Side-chain replacements in a nanobody against Bacteriovorax stolpii ferredoxin

The starting design was a nanobody of 119 residues that lay across a largely helical face of its target, ferredoxin from Bacteriovorax stolpii, using CDR2, CDR3 and part of its framework. All structures here are computer models of the two proteins together, and every binding outcome is a prediction drawn from them, not a measurement. Residues are numbered sequentially along each chain, not by an antibody scheme.

Target sequence: MKECIDNCLNCFRVCEEAVSRAIESSNINTEHVKLLQACATICMTSAEFMMIESNYHYDTCGLCAKICRACAKDCENGSEAWMQECYEACTKCAYSCEGMSKMGH

Starting nanobody: QVKLQESGGGLVQPGESLTLSCAVSVRGFSTYGLGWYRQAPGKQREMVASISSKGRTVYLDSVKGRFTVSRDNTKNTVKLQMNSLKPEDTAIYYCNAVDLDDEDAEWYWGQGTQVTVSS

Predicted structure:
Amino acid sequence: MKECIDNCLNCFRVCEEAVSRAIESSNINTEHVKLLQACATICMTSAEFMMIESNYHYDTCGLCAKICRACAKDCENGSEAWMQECYEACTKCAYSCEGMSKMGH
Amino acid sequence: QVKLQESGGGLVQPGESLTLSCAVSVRGFSTYGLGWYRQAPGKQREMVASISSKGRTVYLDSVKGRFTVSRDNTKNTVKLQMNSLKPEDTAIYYCNAVDLDDEDAEWYWGQGTQVTVSS
């Protein structure tokens, strides 16, 4: 559980930083920004539920895995460093959260 | 339905190598993300390596430089080359697959193959 919490907290930070970078672009992709923010929100929520040992963390981790997978896909082809960091953080988080969601079902 | 079958597990000595292989029975294999997980007794299942539909890899920090994941889209296989094996690498290794082009896609898992590194 501790590793999944750490991945979610790291992914939360990376996605919020990515929002900051994405809104500074001269040609803002609003759907990408919305997805980054959704990913940050679910990652922080999932980490909190795991920290307090809420049984709802199985469900939030399942949703987190889905959203992080979509977010990683949006970042995969980016050449900028912040998009590459986002891809790696979201991929790690998606895979760890998928494993965590399976423990509840 | 997607079916996965791992092979290549076994008992080895520390410092030795193993190659795991996973055959994935699916149409449209090239759009799938593939990965390897491991689970030791009494521990949580952890990601070891992943490879995207475009060949981009991500590794667990403790295996970087020792493990290499690869895919063969003509044979519908994903492999995990494990070098410099340590006793702490002992686990059941699972492959998985998910259609990266479908955000609602389920994750599919194999049955697992045992890797044991004796001390």

The nanobody's Tyr37, Met47, Ser50 and Trp107 gathered around the target's Tyr95. In CDR2, Ser52, Lys54 and Arg56 hydrogen-bonded to the target's Glu76, Asn77 and Gln84, while Val58 rested on its Tyr87, Thr91 and Lys92. The acidic CDR3 covered a basic stretch of the target: Asp101 paired with Lys73, Asp104 paired with Lys66, and the loop's backbone hydrogen-bonded to Arg69. This design served as the current lead until a mutant outranked it, and every replacement was made on the lead of the moment.

The first mutant changed tryptophan 107 to isoleucine in CDR3, and predicted binding was reduced. The tryptophan had packed against the target's Tyr95 and Glu98 and hydrogen-bonded to the latter. Isoleucine, smaller and without a side-chain donor, kept only the packing on Glu98. The binder's Asn96 gained a hydrogen bond to the target's Tyr95, but its Asp61 lost a salt bridge to Lys92. The broad indole ring and its NH probably both suited this site.

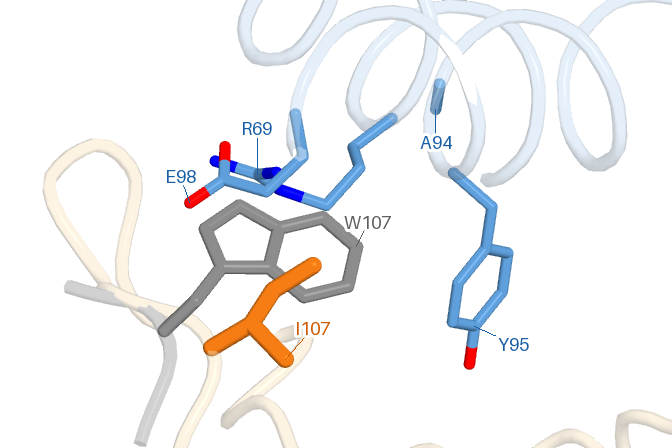
Tryptophan 107 to isoleucine beside Arg69, Ala94, Tyr95 and Glu98, with the old side chain in gray, the new one in orange and the target's residues in blue. The close-ups each come from a single predicted structure, whose polar contacts are dashed; a bond that most other predictions lack is treated as absent in the text.

Glycine 33 to arginine, lysine 54 to tryptophan and glutamate 103 to valine, one replacement in each CDR, together brought a large predicted loss. In the lead, Gly33 had grazed the target's Tyr95, Lys54 had hydrogen-bonded to Asn77, and the backbone of Glu103 had bonded to Arg69. The mutant could not be placed reliably on the target, so there were no new contacts to interpret. Added bulk at 33 or 54 may have interfered, but no single replacement could be blamed.

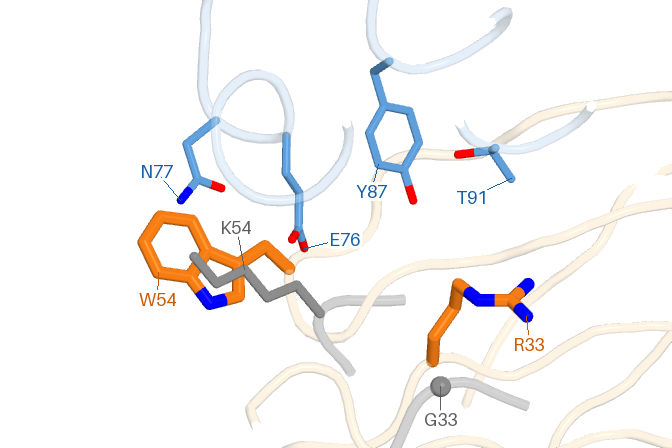
Lysine 54 to tryptophan and glycine 33 to arginine, with the target's Glu76, Asn77, Tyr87 and Thr91.

Another mutant combined serine 50 to lysine, tyrosine 59 to aspartate and alanine 105 to tyrosine. It ranked far worse, and its position on the target was uncertain. Ser50 had lain against the target's Tyr95, Tyr59 had only brushed Lys92, and Ala105 had offered its backbone to Arg69. Enlarging small residues at close contacts could have caused crowding, although the effects were not separable.

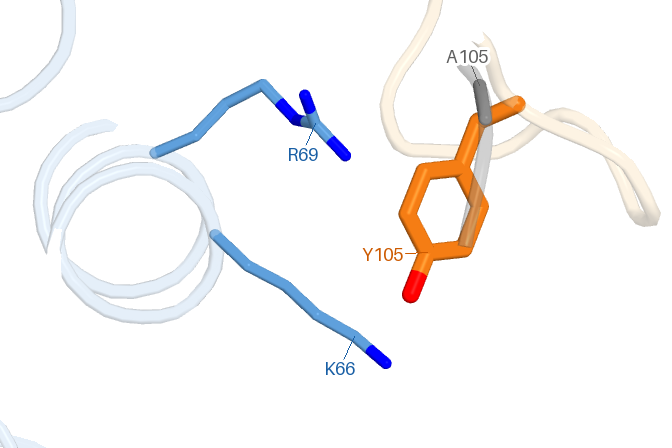
Alanine 105 to tyrosine, with the mutant laid onto the earlier design's pose near the target's Lys66 and Arg69.

With lysine 54 to histidine, valine 58 to leucine and aspartate 101 to tryptophan, predicted binding was reduced. His54 hydrogen-bonded to the target's Glu76 in place of Asn77. Leu58 kept Thr91 and reached Glu88, but left Tyr87 and Lys92. Trp101 made only glancing contact with the target's Lys73, where aspartate had formed a salt bridge. Losing that charge pair was a plausible cost, though it was never tested alone, and new packing elsewhere did not rescue the mutant.

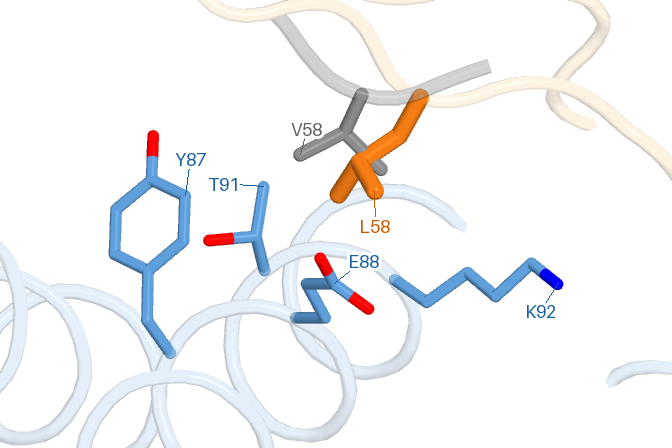
Valine 58 to leucine among the target's Tyr87, Glu88, Thr91 and Lys92.

Changing serine 52 to histidine in CDR2 was predicted to diminish binding. Histidine preserved the serine's hydrogen bond to the target's Glu76 and added packing on Tyr87, but the binder's neighboring Lys54 lost its bond to Asn77. The ring may have gained its own contact at the expense of the loop's fit.

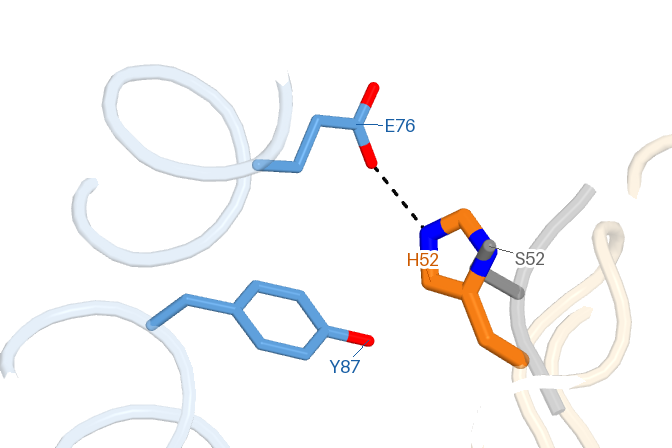
Serine 52 to histidine next to the target's Glu76 and Tyr87.

Alanine 105 to tryptophan, made on its own, ranked far worse. The alanine had hydrogen-bonded to the target's Arg69 through its backbone, whereas the mutant yielded no dependable binding arrangement. This suggested little room for a large ring where CDR3 approached the arginine. It also made tyrosine at 105 a reasonable suspect in the earlier combination, without proving the case.

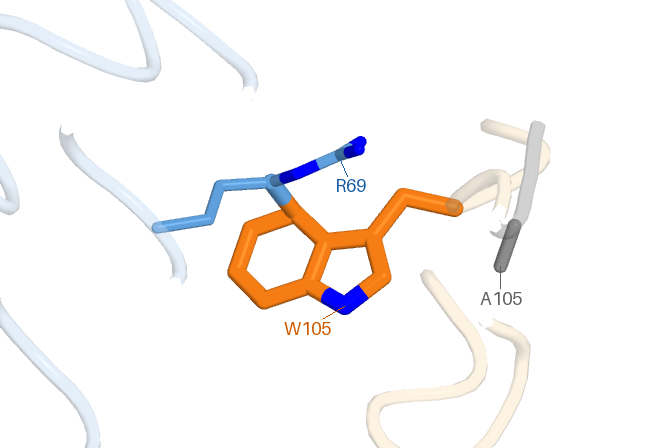
Alanine 105 to tryptophan near the target's Arg69.

Leucine 100 to glutamate, also in CDR3, produced a large predicted gain. Leucine had packed on the target's Arg69, with a backbone hydrogen bond to Lys73. Glutamate instead hydrogen-bonded to the target's Tyr95. A carboxylate is a good acceptor for a tyrosine hydroxyl, and this polar link to the center of the site probably helped. The wider interface also adjusted: the binder's Tyr37 and Gln44 picked up packing on Gly99 and Met100, while Lys54 lost its bond to Asn77. The gain therefore need not have come from the new bond alone. This mutant became the current lead.

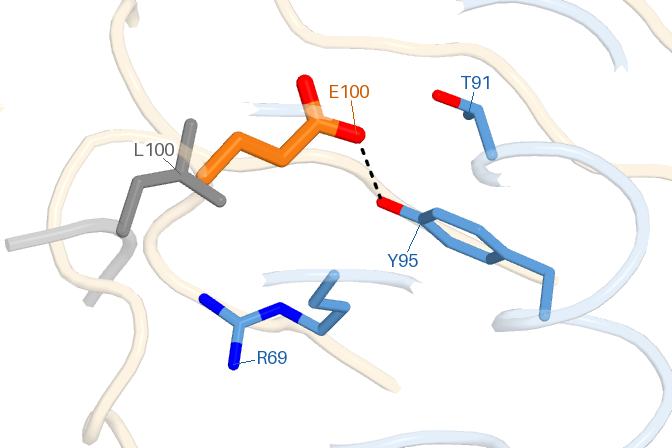
Leucine 100 to glutamate, with the target's Arg69, Thr91 and Tyr95.

On that background, arginine 56 to leucine, glutamate 103 to proline and alanine 105 to glycine were jointly predicted to boost binding. In the lead, Arg56 had hydrogen-bonded to the target's Gln84 and formed a salt bridge with Glu88. Leucine gave these up but kept packing on Tyr87 and Glu88 and extended it to Thr91, a reasonable surface for a nonpolar side chain. Pro103 still lay on the target's Ala70 and removed a negative charge that had sat close to Asp74. Both Pro103 and Gly105 made backbone hydrogen bonds to Arg69, and the binder's Ser52 gained a bond to Tyr87. Better packing, less repulsion and a better loop shape could each have contributed. All three replacements were carried forward.

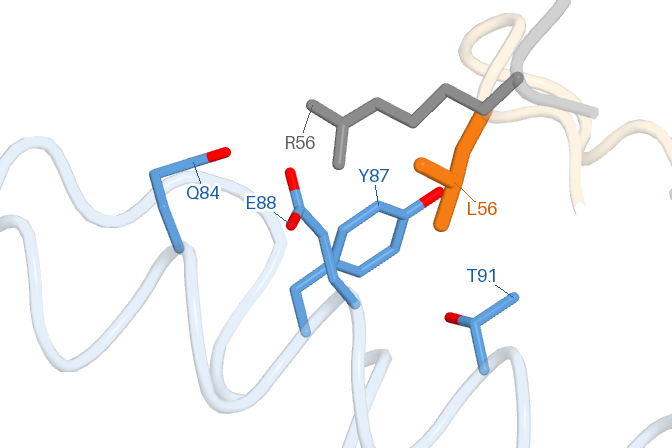
Arginine 56 to leucine beside the target's Gln84, Tyr87, Glu88 and Thr91.

Predicted binding was essentially unchanged by glycine 105 to aspartate. The backbone bond to the target's Arg69 persisted, and the carboxylate formed no salt bridge despite the nearby arginine. The position evidently tolerated a modest side chain while working through its main chain. The lead kept glycine.

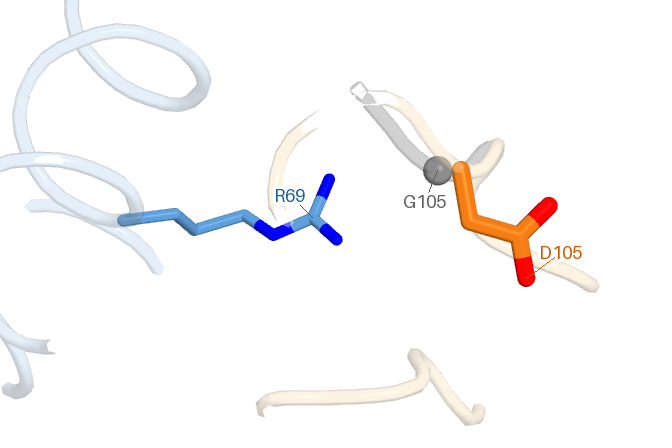
Glycine 105 to aspartate at the target's Arg69.

Glycine 33 to leucine in CDR1 ranked worse. Leucine packed on the target's Tyr95, which glycine had scarcely reached, but the whole nanobody shifted. Its Tyr37 left the target's Gly99, and its Gln44 left His57 and Met100. Other hydrogen bonds formed, but the binder's Glu46 came close to the like-charged Glu3. The side chain seemed to act as a wedge, which would also fit the earlier result with arginine here.

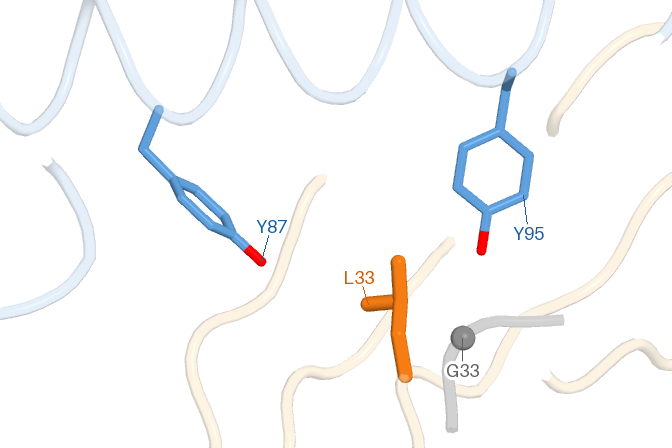
Glycine 33 to leucine near the target's Tyr87 and Tyr95.

For valine 58 to asparagine in CDR2, predicted binding was improved. Both residues packed on the target's Lys92, and no new hydrogen bond appeared, so the contacts did not explain the gain. A small polar amide may simply have been more comfortable beside a charged lysine. Asn58 was retained in the new lead.

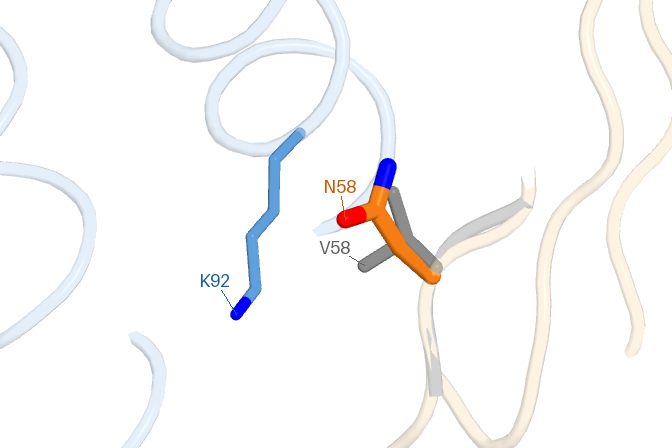
Valine 58 to asparagine against the target's Lys92.

A predicted loss followed the replacement of the binder's glycine 35 to leucine. The new side chain turned a marginal contact with the target's Tyr95 into real packing, and Pro103 gained packing on Arg69, but the binder's Met47 lost contact with Ser96. As at position 33, filling space near the tyrosine appeared to disturb the surrounding fit.

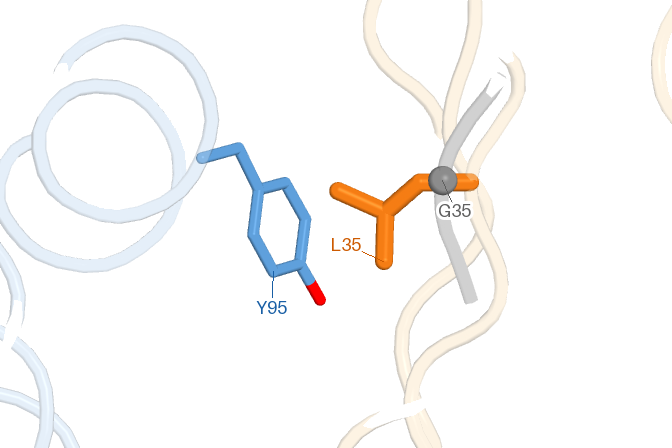
Glycine 35 to leucine alongside the target's Tyr95.

Proline 103 to lysine left predicted binding about level. Lysine kept the packing on the target's Ala70 and Lys73 and formed a salt bridge with Asp74. However, the backbone bond from this position to Arg69 disappeared, as did the hydrogen bond between the binder's Trp107 and the target's Glu98. The gains and losses may have canceled, and proline stayed.

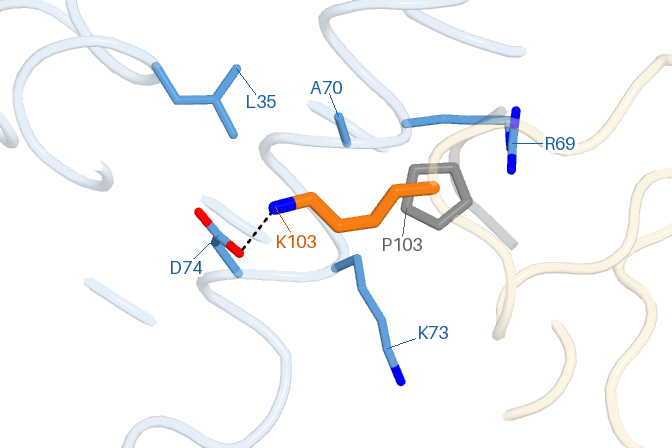
Proline 103 to lysine, with the target's Leu35, Arg69, Ala70, Lys73 and Asp74.

Leucine 34 to tyrosine in CDR1 made no appreciable difference to predicted binding. Neither side chain had more than slight contact with the target's Tyr95. Unlike its glycine neighbors, this residue probably pointed away from the interface. The lead was left as it was.

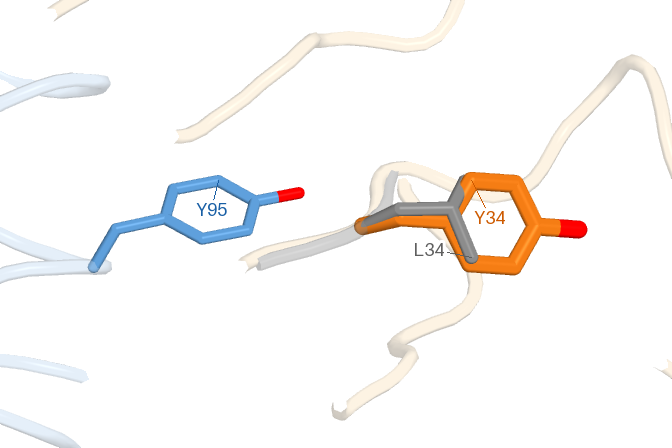
Leucine 34 to tyrosine, with the target's Tyr95.

The mutant carrying lysine 54 to arginine ranked about the same as the current lead. Arginine preserved the hydrogen bond to the backbone of the target's Glu76 and the packing on Tyr87, and added a salt bridge to Glu76 and a hydrogen bond to Asn77. These additions brought no predicted benefit, perhaps because exposed polar groups are already well served by water. Lysine was kept.

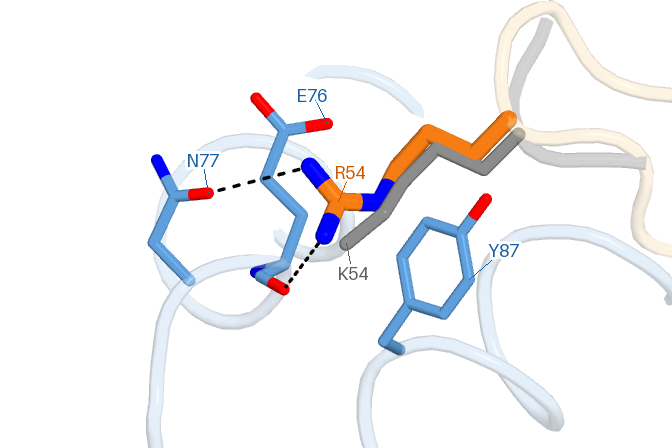
Lysine 54 to arginine beside the target's Glu76, Asn77 and Tyr87.

Glycine 105 to proline was predicted to diminish binding. Proline packed on the target's Lys66 and Arg69, but the backbone bond to Arg69 was lost. The binder's Asp99 and Val98 also lost their contacts with that arginine, and Lys54 lost its bond to Glu76, although Glu100 gained a salt bridge to Arg69. Proline's constrained backbone probably reshaped the loop in a way that glycine and aspartate had not.

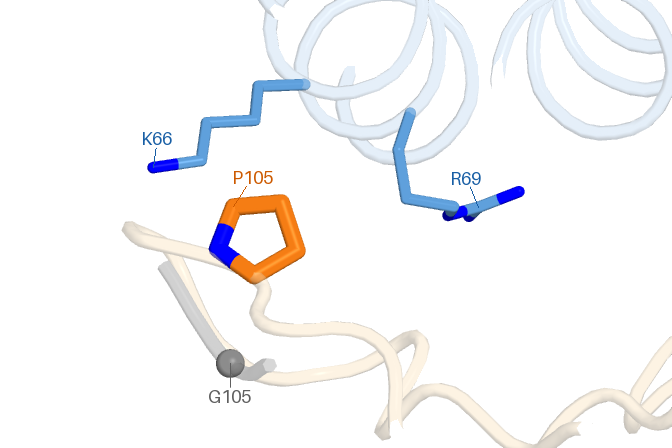
Glycine 105 to proline near the target's Lys66 and Arg69.

The best design overall was the lead that carried arginine 56 to leucine, valine 58 to asparagine, leucine 100 to glutamate, glutamate 103 to proline and alanine 105 to glycine. It ranked far better than the start, and its interface was modeled with confidence.

Final nanobody: QVKLQESGGGLVQPGESLTLSCAVSVRGFSTYGLGWYRQAPGKQREMVASISSKGLTNYLDSVKGRFTVSRDNTKNTVKLQMNSLKPEDTAIYYCNAVDEDDPDGEWYWGQGTQVTVSS

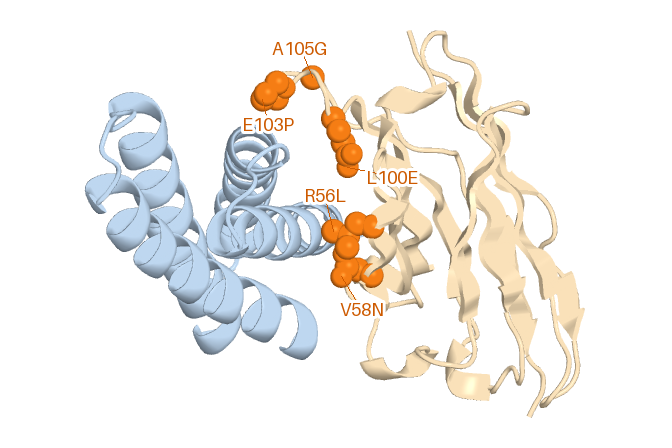
The whole final complex, with the target in pale blue, the binder in pale orange and the side chains that differ from the start as orange spheres.

The predictions favored a binder organized around the target's Tyr95 and Arg69. At Tyr95, that meant a hydrogen-bonding glutamate at binder position 100 and a tryptophan at 107 that also engaged Glu98, with Tyr37, Met47 and Ser50 packed alongside. At Arg69, it meant backbone hydrogen bonds from CDR3 positions 99, 102, 103 and 105. Glycine or aspartate suited 105, proline or lysine suited 103, and Asp101 remained paired with the target's Lys73. In CDR2, the favored pattern was a small serine at 52, lysine or arginine at 54, leucine at 56 over the target's Tyr87 and Thr91, and asparagine at 58 beside Lys92, though the leucine was only tested in combination. The predictions argued against bulk at binder positions 33, 35 and 52, a large aromatic ring or proline at 105, and trading the tryptophan at 107 for a smaller aliphatic residue. Extra contacts offered no predicted advantage when they cost the existing fit around Tyr95 and Arg69.